Scientist: The binder covers an exposed strand, with its neighboring loops and helices, on a host attachment protein from Burkholderiales. The target sequence, possibly a single domain, is: MNTQWIVVANAASARIFRRESAKAPLAPVAAFTREESRLHASALGTDRPGSQAADNSQGLTHFEPRSDLHRKEHQRFAKEIARQLDEGLKAGAFGTLTVFASDPFMGELKAELSEAVSQRLKAAHNTDLTHVGIAELERRICDAQSAAL

The starting design is a 94-residue minibinder: SAAEEAAKAPPNEMVLGPAERLPDGNVQATLYVRHEPMRIRADPRLSMREFYRIIAFEFAELAGVELSPEEIEELVDEFMEHPTVRLKPRRGRQ

Backbone model:
């Protein structure tokens, strides 16, 4: 099977593409989003005029340490992506896998991959391409393949 | 259904099917792109409006158009009102 899946991810969003050969265009397979706030702050709707949250916000100025919470959220997100990859492999949807992911999320994602999916991992690039449009993404993937031989 | 509507649409149009909440709490919808399904999934803590905004951004990126924040919200309003929406990649004019 020559079909390749390409994962483009960071800790907040991911996309999976497929292509049937190194020269074929990318086709979208799936997209995952953990939080909307990474997309566009101005597009999220700002303050609502004449509307206010209840003033029970005491303590919100105290930032609790969030390192464990973010790690658990990142692990859950990585598990979701890994599950999609495992389902695709079991369905025969791809033969090889390439991942572009931010560091340290790459490590989180690799830790969640099944052994079967890990054996299909042809290349892993610690590059966050989640904000790159599809035409530029195709160029970046092509360049990465050339550098790897 | 959205799949039937997608099969009727020209290949340059996309079709968004209804959003659903999965048993694990995630929200999912299918966007048909050139007649093929693309699964879009989001964290259960997002509201339906936030989820549809993500889809509007994905549509804009796939269609190669820029949408103003107001155009994004108009598209989201359309998604909220209709379970199946046909999307035409116009030149950003409505």
């Amino acid at each position: 099977m020559n079909t390749q899946w390409i994962v483009v991810a960071n800790a907040a969003s991911a996309r999976i593409f497929r292509r049937e050969s190194a020269k074929a265009p990318l086709a979208p397979v799936a997209a995952f989003t953990r939080e909307e706030s990474r997309l566009h702050a101005s597009a999220l709707g700002t303050d609502r005029p004449g509307s206010q949250a209840a003033d029970n916000s005491q303590g919100l100025t105290h930032f609790e340490p969030r390192s464990d919470l973010h790690r658990k959220e990142h692990q859950r997100f990585a598990k979701e992506i890994a599950r999609q990859l495992d389902e695709g492999l079991k369905a025969g949807a791809f033969g090889t896998l390439t991942v572009f992911a931010s560091d340290p999320f790459m490590g989180e994602l690799k830790a969640e991959l099944s052994e079967a999916v890990s054996q299909r991992l042809k290349a892993a690039h610690n590059t966050d391409l989640t904000h790159v449009g599809i035409a530029e993404l195709e160029r970046r993937i092509c360049d990465a393949q050339s550098a790897a031989l | 259904s959205a799949a039937e509507e997608a099969a009727k649409a020209p290949p340059n149009e996309m079709v968004l099917g209804p959003a659903e909440r999965l048993p694990d709490g995630n929200v999912q919808a299918t966007l048909y792109v050139r007649h093929e399904p693309m699964r879009i999934r989001a964290d259960p803590r997002l509201s339906m409006r936030e989820f549809y905004r993500i889809i509007a951004f994905e549509f804009a990126e796939l269609a190669g158009v820029e949408l103003s924040p107001e155009e994004i919200e108009e598209l989201v309003d359309e998604f909220m009102e209709h379970p199946t929406v046909r999307l035409k990649p116009r030149r950003g004019r409505q």

How do they fit together?

Colleague: The binder's fourth strand pairs with the target strand through backbone hydrogen bonds to target Val29, Ala31 and Thr33, while its second helix lies alongside. Every structure and outcome we discuss is a computational prediction, not a measurement.

Scientist: Binder Met38, in the pairing strand, rests against target Pro28, Val29 and Ala30. What does M38R do?

Colleague: It scores far below the starting design, and no reliable bound arrangement emerges. These target residues are nonpolar, so they probably suit methionine much better than a charged side chain.

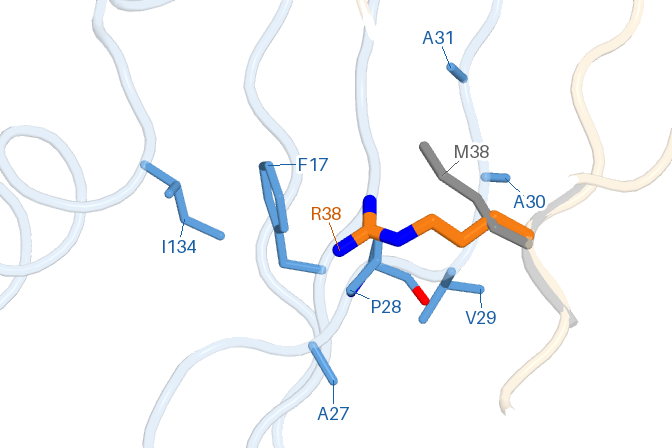
M38R near target Pro28, Val29 and Ala30, with the old side chain gray, the new one orange and target residues blue. In every panel, a dashed line is a polar contact in that particular model; the text counts only contacts that most of the models share.

Scientist: Binder Phe57, in the second helix, has no consistent target contact. What about F57R?

Colleague: The predicted effect is strongly negative, leaving the binder's placement uncertain. Interface contacts don't explain this, though the ring may support the binder's own fold.

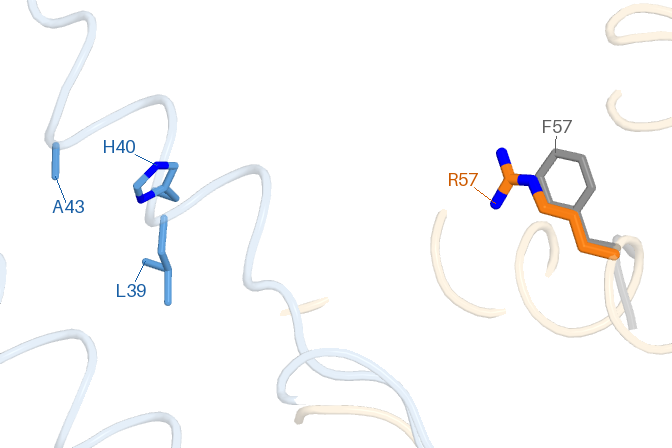
F57R with target Leu39, His40 and Ala43.

Scientist: D24W replaces a binder loop aspartate that sits near another negative charge, target Glu80. How does it fare?

Colleague: It is computed to be unfavorable, with no dependable pose. Any relief from repulsion may be outweighed by putting a bulky ring in the loop.

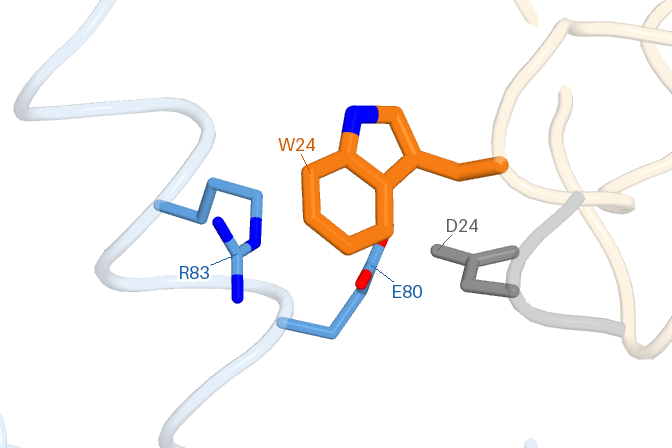
D24W with target Glu80 and Arg83.

Scientist: Back at binder Phe57, with no steady partner on the target, what does F57Q give?

Colleague: This candidate scores far below the start and cannot be placed reliably. Glutamine is neutral, so added charge is unlikely to be the whole problem here.

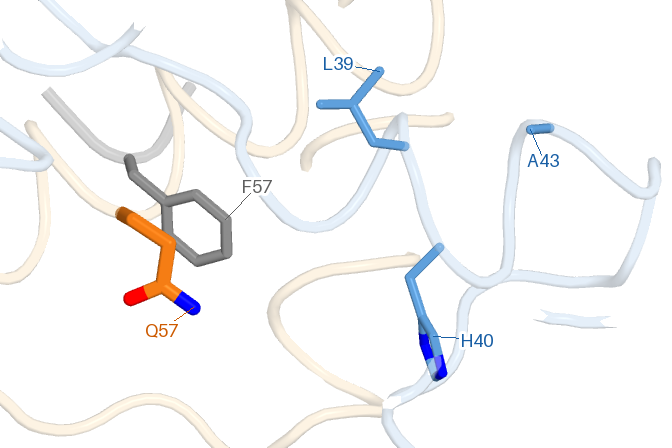
F57Q with target Leu39, His40 and Ala43.

Scientist: Binder Ala42, in the pairing strand, just brushes target Thr33. And A42L?

Colleague: It is computed to be strongly unfavorable, and the docking is uncertain. Leucine may be too large for the space beside the paired backbones.

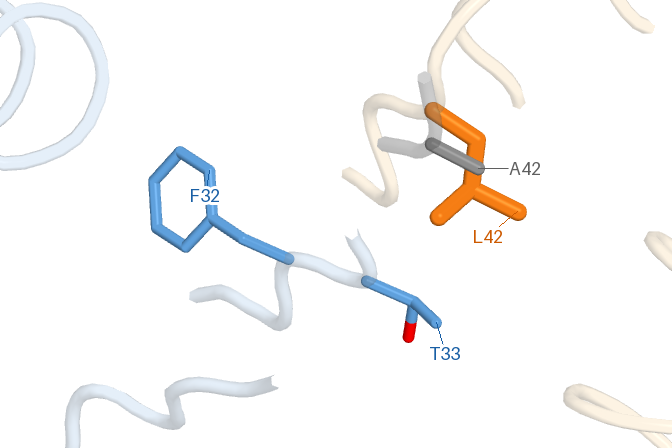
A42L beside target Phe32 and Thr33.

Scientist: Binder Leu62, in the second helix, lightly touches target Pro28. What happens with L62H?

Colleague: The predicted effect is large and negative, with no trustworthy pose. A polar ring is plausibly a poor replacement for leucine next to proline's hydrocarbon surface.

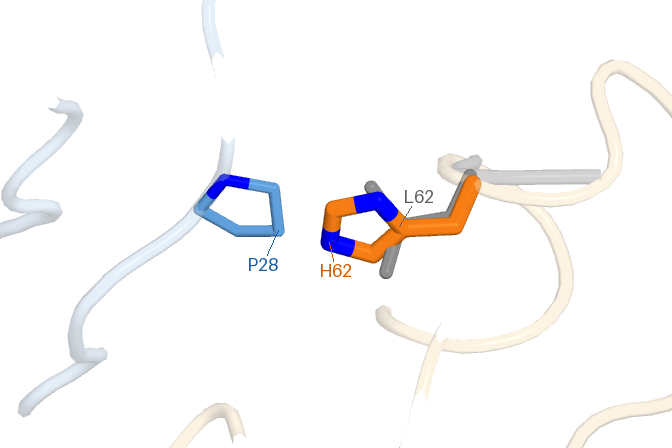
L62H beside target Pro28.

Scientist: How about I40W? Binder Ile40 sits in the pairing strand and grazes target Ala31.

Colleague: That scores far below the start, without a well-defined complex. So faint a contact explains little, but tryptophan might crowd the packing around the strand.

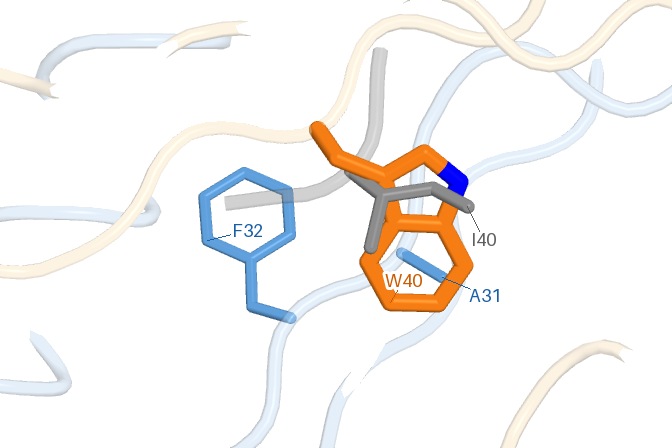
I40W with target Ala31 and Phe32.

Scientist: Binder Leu46, in the loop after that strand, leans on target Glu35. What does L46F do?

Colleague: In the starting design, it is computed to be strongly unfavorable. The binder's position is too uncertain to show what the ring touches, so the cause is unclear.

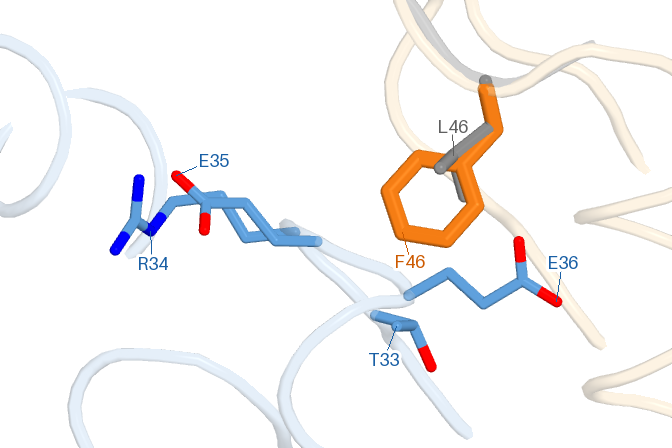
L46F with target Thr33, Arg34, Glu35 and Glu36.

Scientist: Binder Glu58, in the second helix, forms a salt bridge with target Arg15. And E58W?

Colleague: It scores below the start, with no reliable placement. Tryptophan gives up the charge pairing, apparently without enough in return.

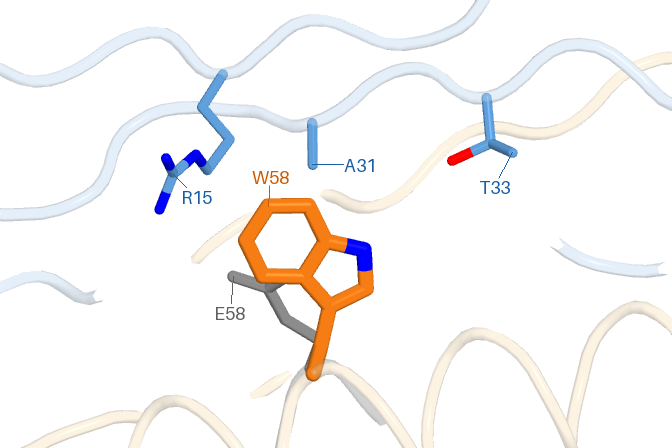
E58W with target Arg15, Ala31 and Thr33.

Scientist: F57K puts lysine in place of binder Phe57, which lacks a lasting target contact. What is the result?

Colleague: The predicted effect is negative, though less so than with arginine or glutamine, and the pose is again uncertain. All three are polar, which suggests the binder needs a hydrophobic residue here for its own structure.

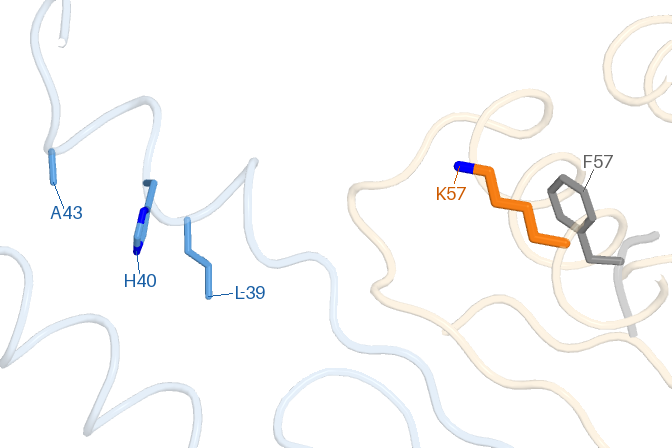
F57K with target Leu39, His40 and Ala43.

Scientist: Binder Arg39 pairs its backbone with target Val29 and Ala31, and also hydrogen bonds to target Gln84. What about R39L?

Colleague: It scores far above the start and becomes the best design so far. Binder Leu39 keeps the backbone pairing, loses the Gln84 bond and settles against target Ala30. Leucine probably suits that small nonpolar patch and may shield the paired backbones from water.

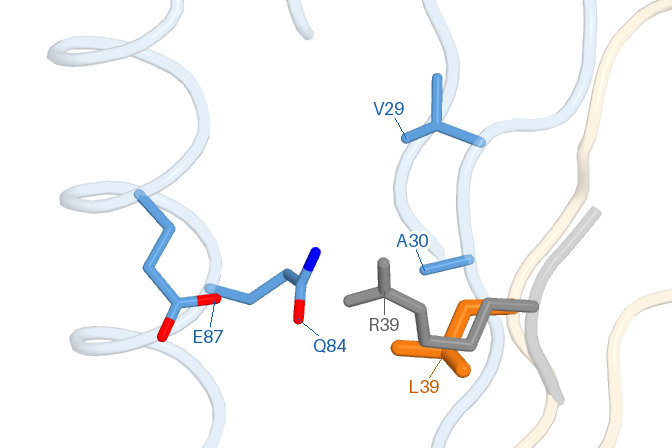
R39L with target Val29, Ala30, Gln84 and Glu87.

Scientist: With R39L carried forward, binder Leu62 sits against target Pro28. How does L62A compare?

Colleague: It is computed to be strongly unfavorable relative to the best design so far. Alanine makes no consistent target contact and seems too short to reach the proline. Together with the histidine result, this suggests that both reach and nonpolar character matter.

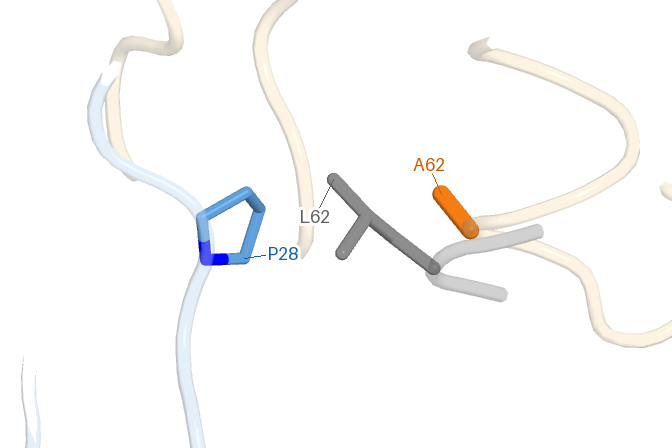
L62A beside target Pro28.

Scientist: In the R39L design, binder Leu46 has no steady contact with the target. What does L46F do here?

Colleague: The predicted effect is positive, making R39L/L46F the best design so far. The ring lies across target Thr33, Arg34, Glu35 and Arg38, probably using the hydrocarbon portions of these polar residues. The same substitution scores far lower in the starting design, so it may help only once Leu39 has steadied the strand pairing.

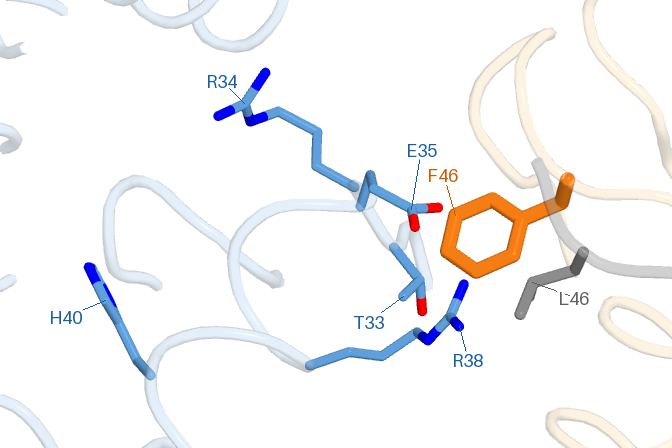
L46F with target Thr33, Arg34, Glu35 and Arg38.

Scientist: Building on R39L/L46F, what about I40E, where binder Ile40 only skims target Ala31?

Colleague: This candidate scores far below the best design so far and has no dependable pose. Since tryptophan is also unfavorable, the position probably needs a moderately sized hydrophobic side chain.

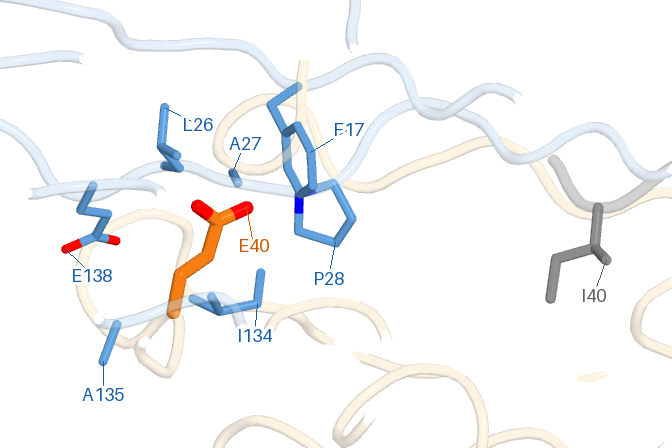
I40E with target Phe17, Pro28 and Ile134.

Scientist: Binder Ile54, in the second helix, contacts target Thr33. What comes of I54V?

Colleague: The predicted effect is about neutral, so isoleucine stays. The shorter valine hardly reaches Thr33, suggesting that close packing there contributes little.

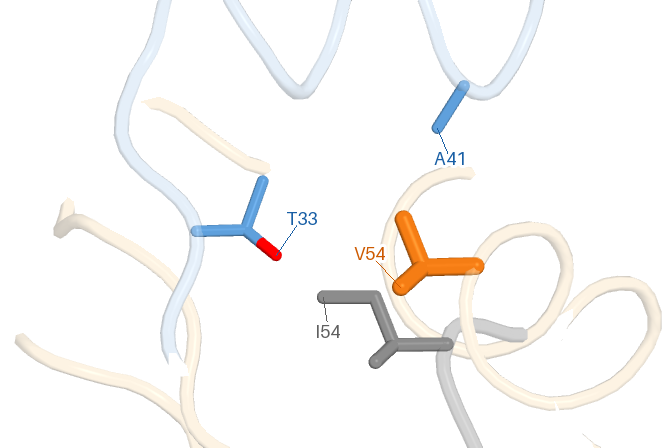
I54V with target Thr33 and Ala41.

Scientist: Binder Glu58 now makes only glancing contact with target Arg15. How does E58Y fare?

Colleague: It is computed to be favorable, and R39L/L46F/E58Y becomes the best design so far. Tyrosine rests on target Arg15 and Ala31, while binder Glu61 gains contact with target Ile134. The ring likely covers this surface better than a loosely engaged glutamate. Tryptophan's negative result could reflect its greater bulk or its different background, where there is a salt bridge to lose.

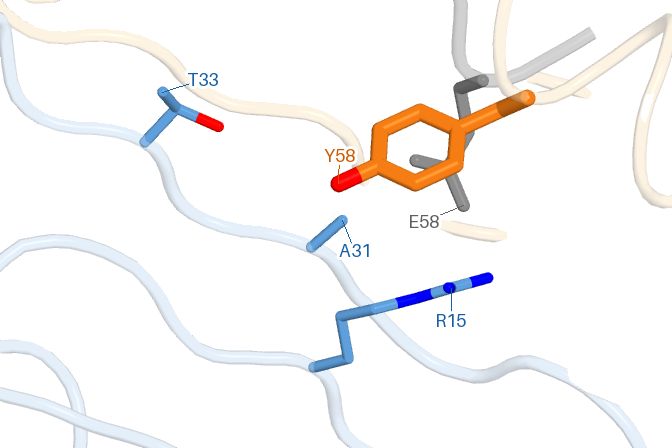
E58Y with target Arg15, Ala31 and Thr33.

Scientist: In that design, binder Glu50 in the second helix just reaches target Arg38. And E50D?

Colleague: It scores about level with the best design so far and is not kept. Aspartate has no regular target contact, and binder Asp43 loses its hydrogen bond to the backbone of target Glu35. Neither interaction appears decisive.

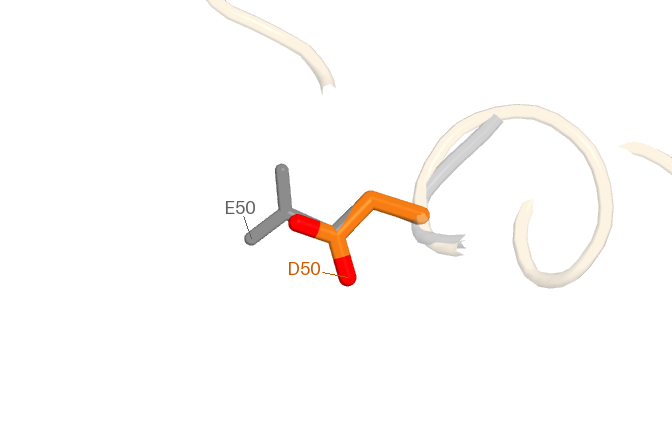
E50D, with no target residue near enough to be drawn.

Scientist: Binder Arg45, in the loop, touches target Glu35 and forms a salt bridge with target Glu73, but lies near the like charge of target Arg34. What does R45N do?

Colleague: The prediction is essentially unchanged, so arginine stays. Asparagine keeps the Glu35 contact while losing both the attraction and the repulsion, which may roughly cancel.

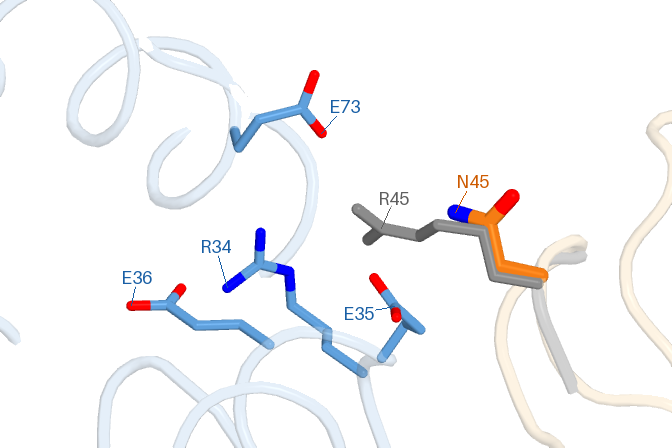
R45N with target Arg34, Glu35 and Glu73.

Scientist: Which design is best overall?

Colleague: R39L/L46F/E58Y, which scores far above the start and has a confidently predicted interface. Its sequence is: SAAEEAAKAPPNEMVLGPAERLPDGNVQATLYVRHEPMLIRADPRFSMREFYRIIAFYFAELAGVELSPEEIEELVDEFMEHPTVRLKPRRGRQ

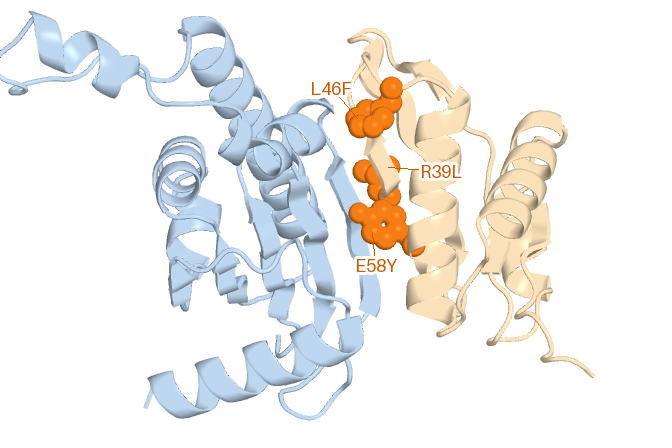
The whole final complex, with the target pale blue, the binder pale orange and the R39L/L46F/E58Y side chains as orange spheres.

Scientist: So what does this target want from a binder?

Colleague: The predictions favor backbone pairing from binder positions 39, 41 and 43 to target Val29, Ala31 and Thr33, supported by nonpolar side chains. Binder Met38 and Leu39 cover the target stretch from Pro28 to Ala30, and binder Leu62 reaches Pro28 from the helix. With Leu39 present, they also favor phenylalanine at binder position 46, over target Thr33 to Glu35, and tyrosine at 58, against target Arg15 and Ala31. Modelled salt bridges join binder Arg41 to target Glu80 and binder Glu61 to target Arg15, though no candidate tests them directly.

Binder positions 45, 50 and 54 appear to tolerate the smaller residues tried. The predictions argue against arginine at 38, leucine at 42, tryptophan or glutamate at 40, histidine or alanine at 62 and, at least in the starting design, tryptophan at 24 or 58. They also favor keeping binder Phe57 over polar replacements, even though it has no steady contact with the target.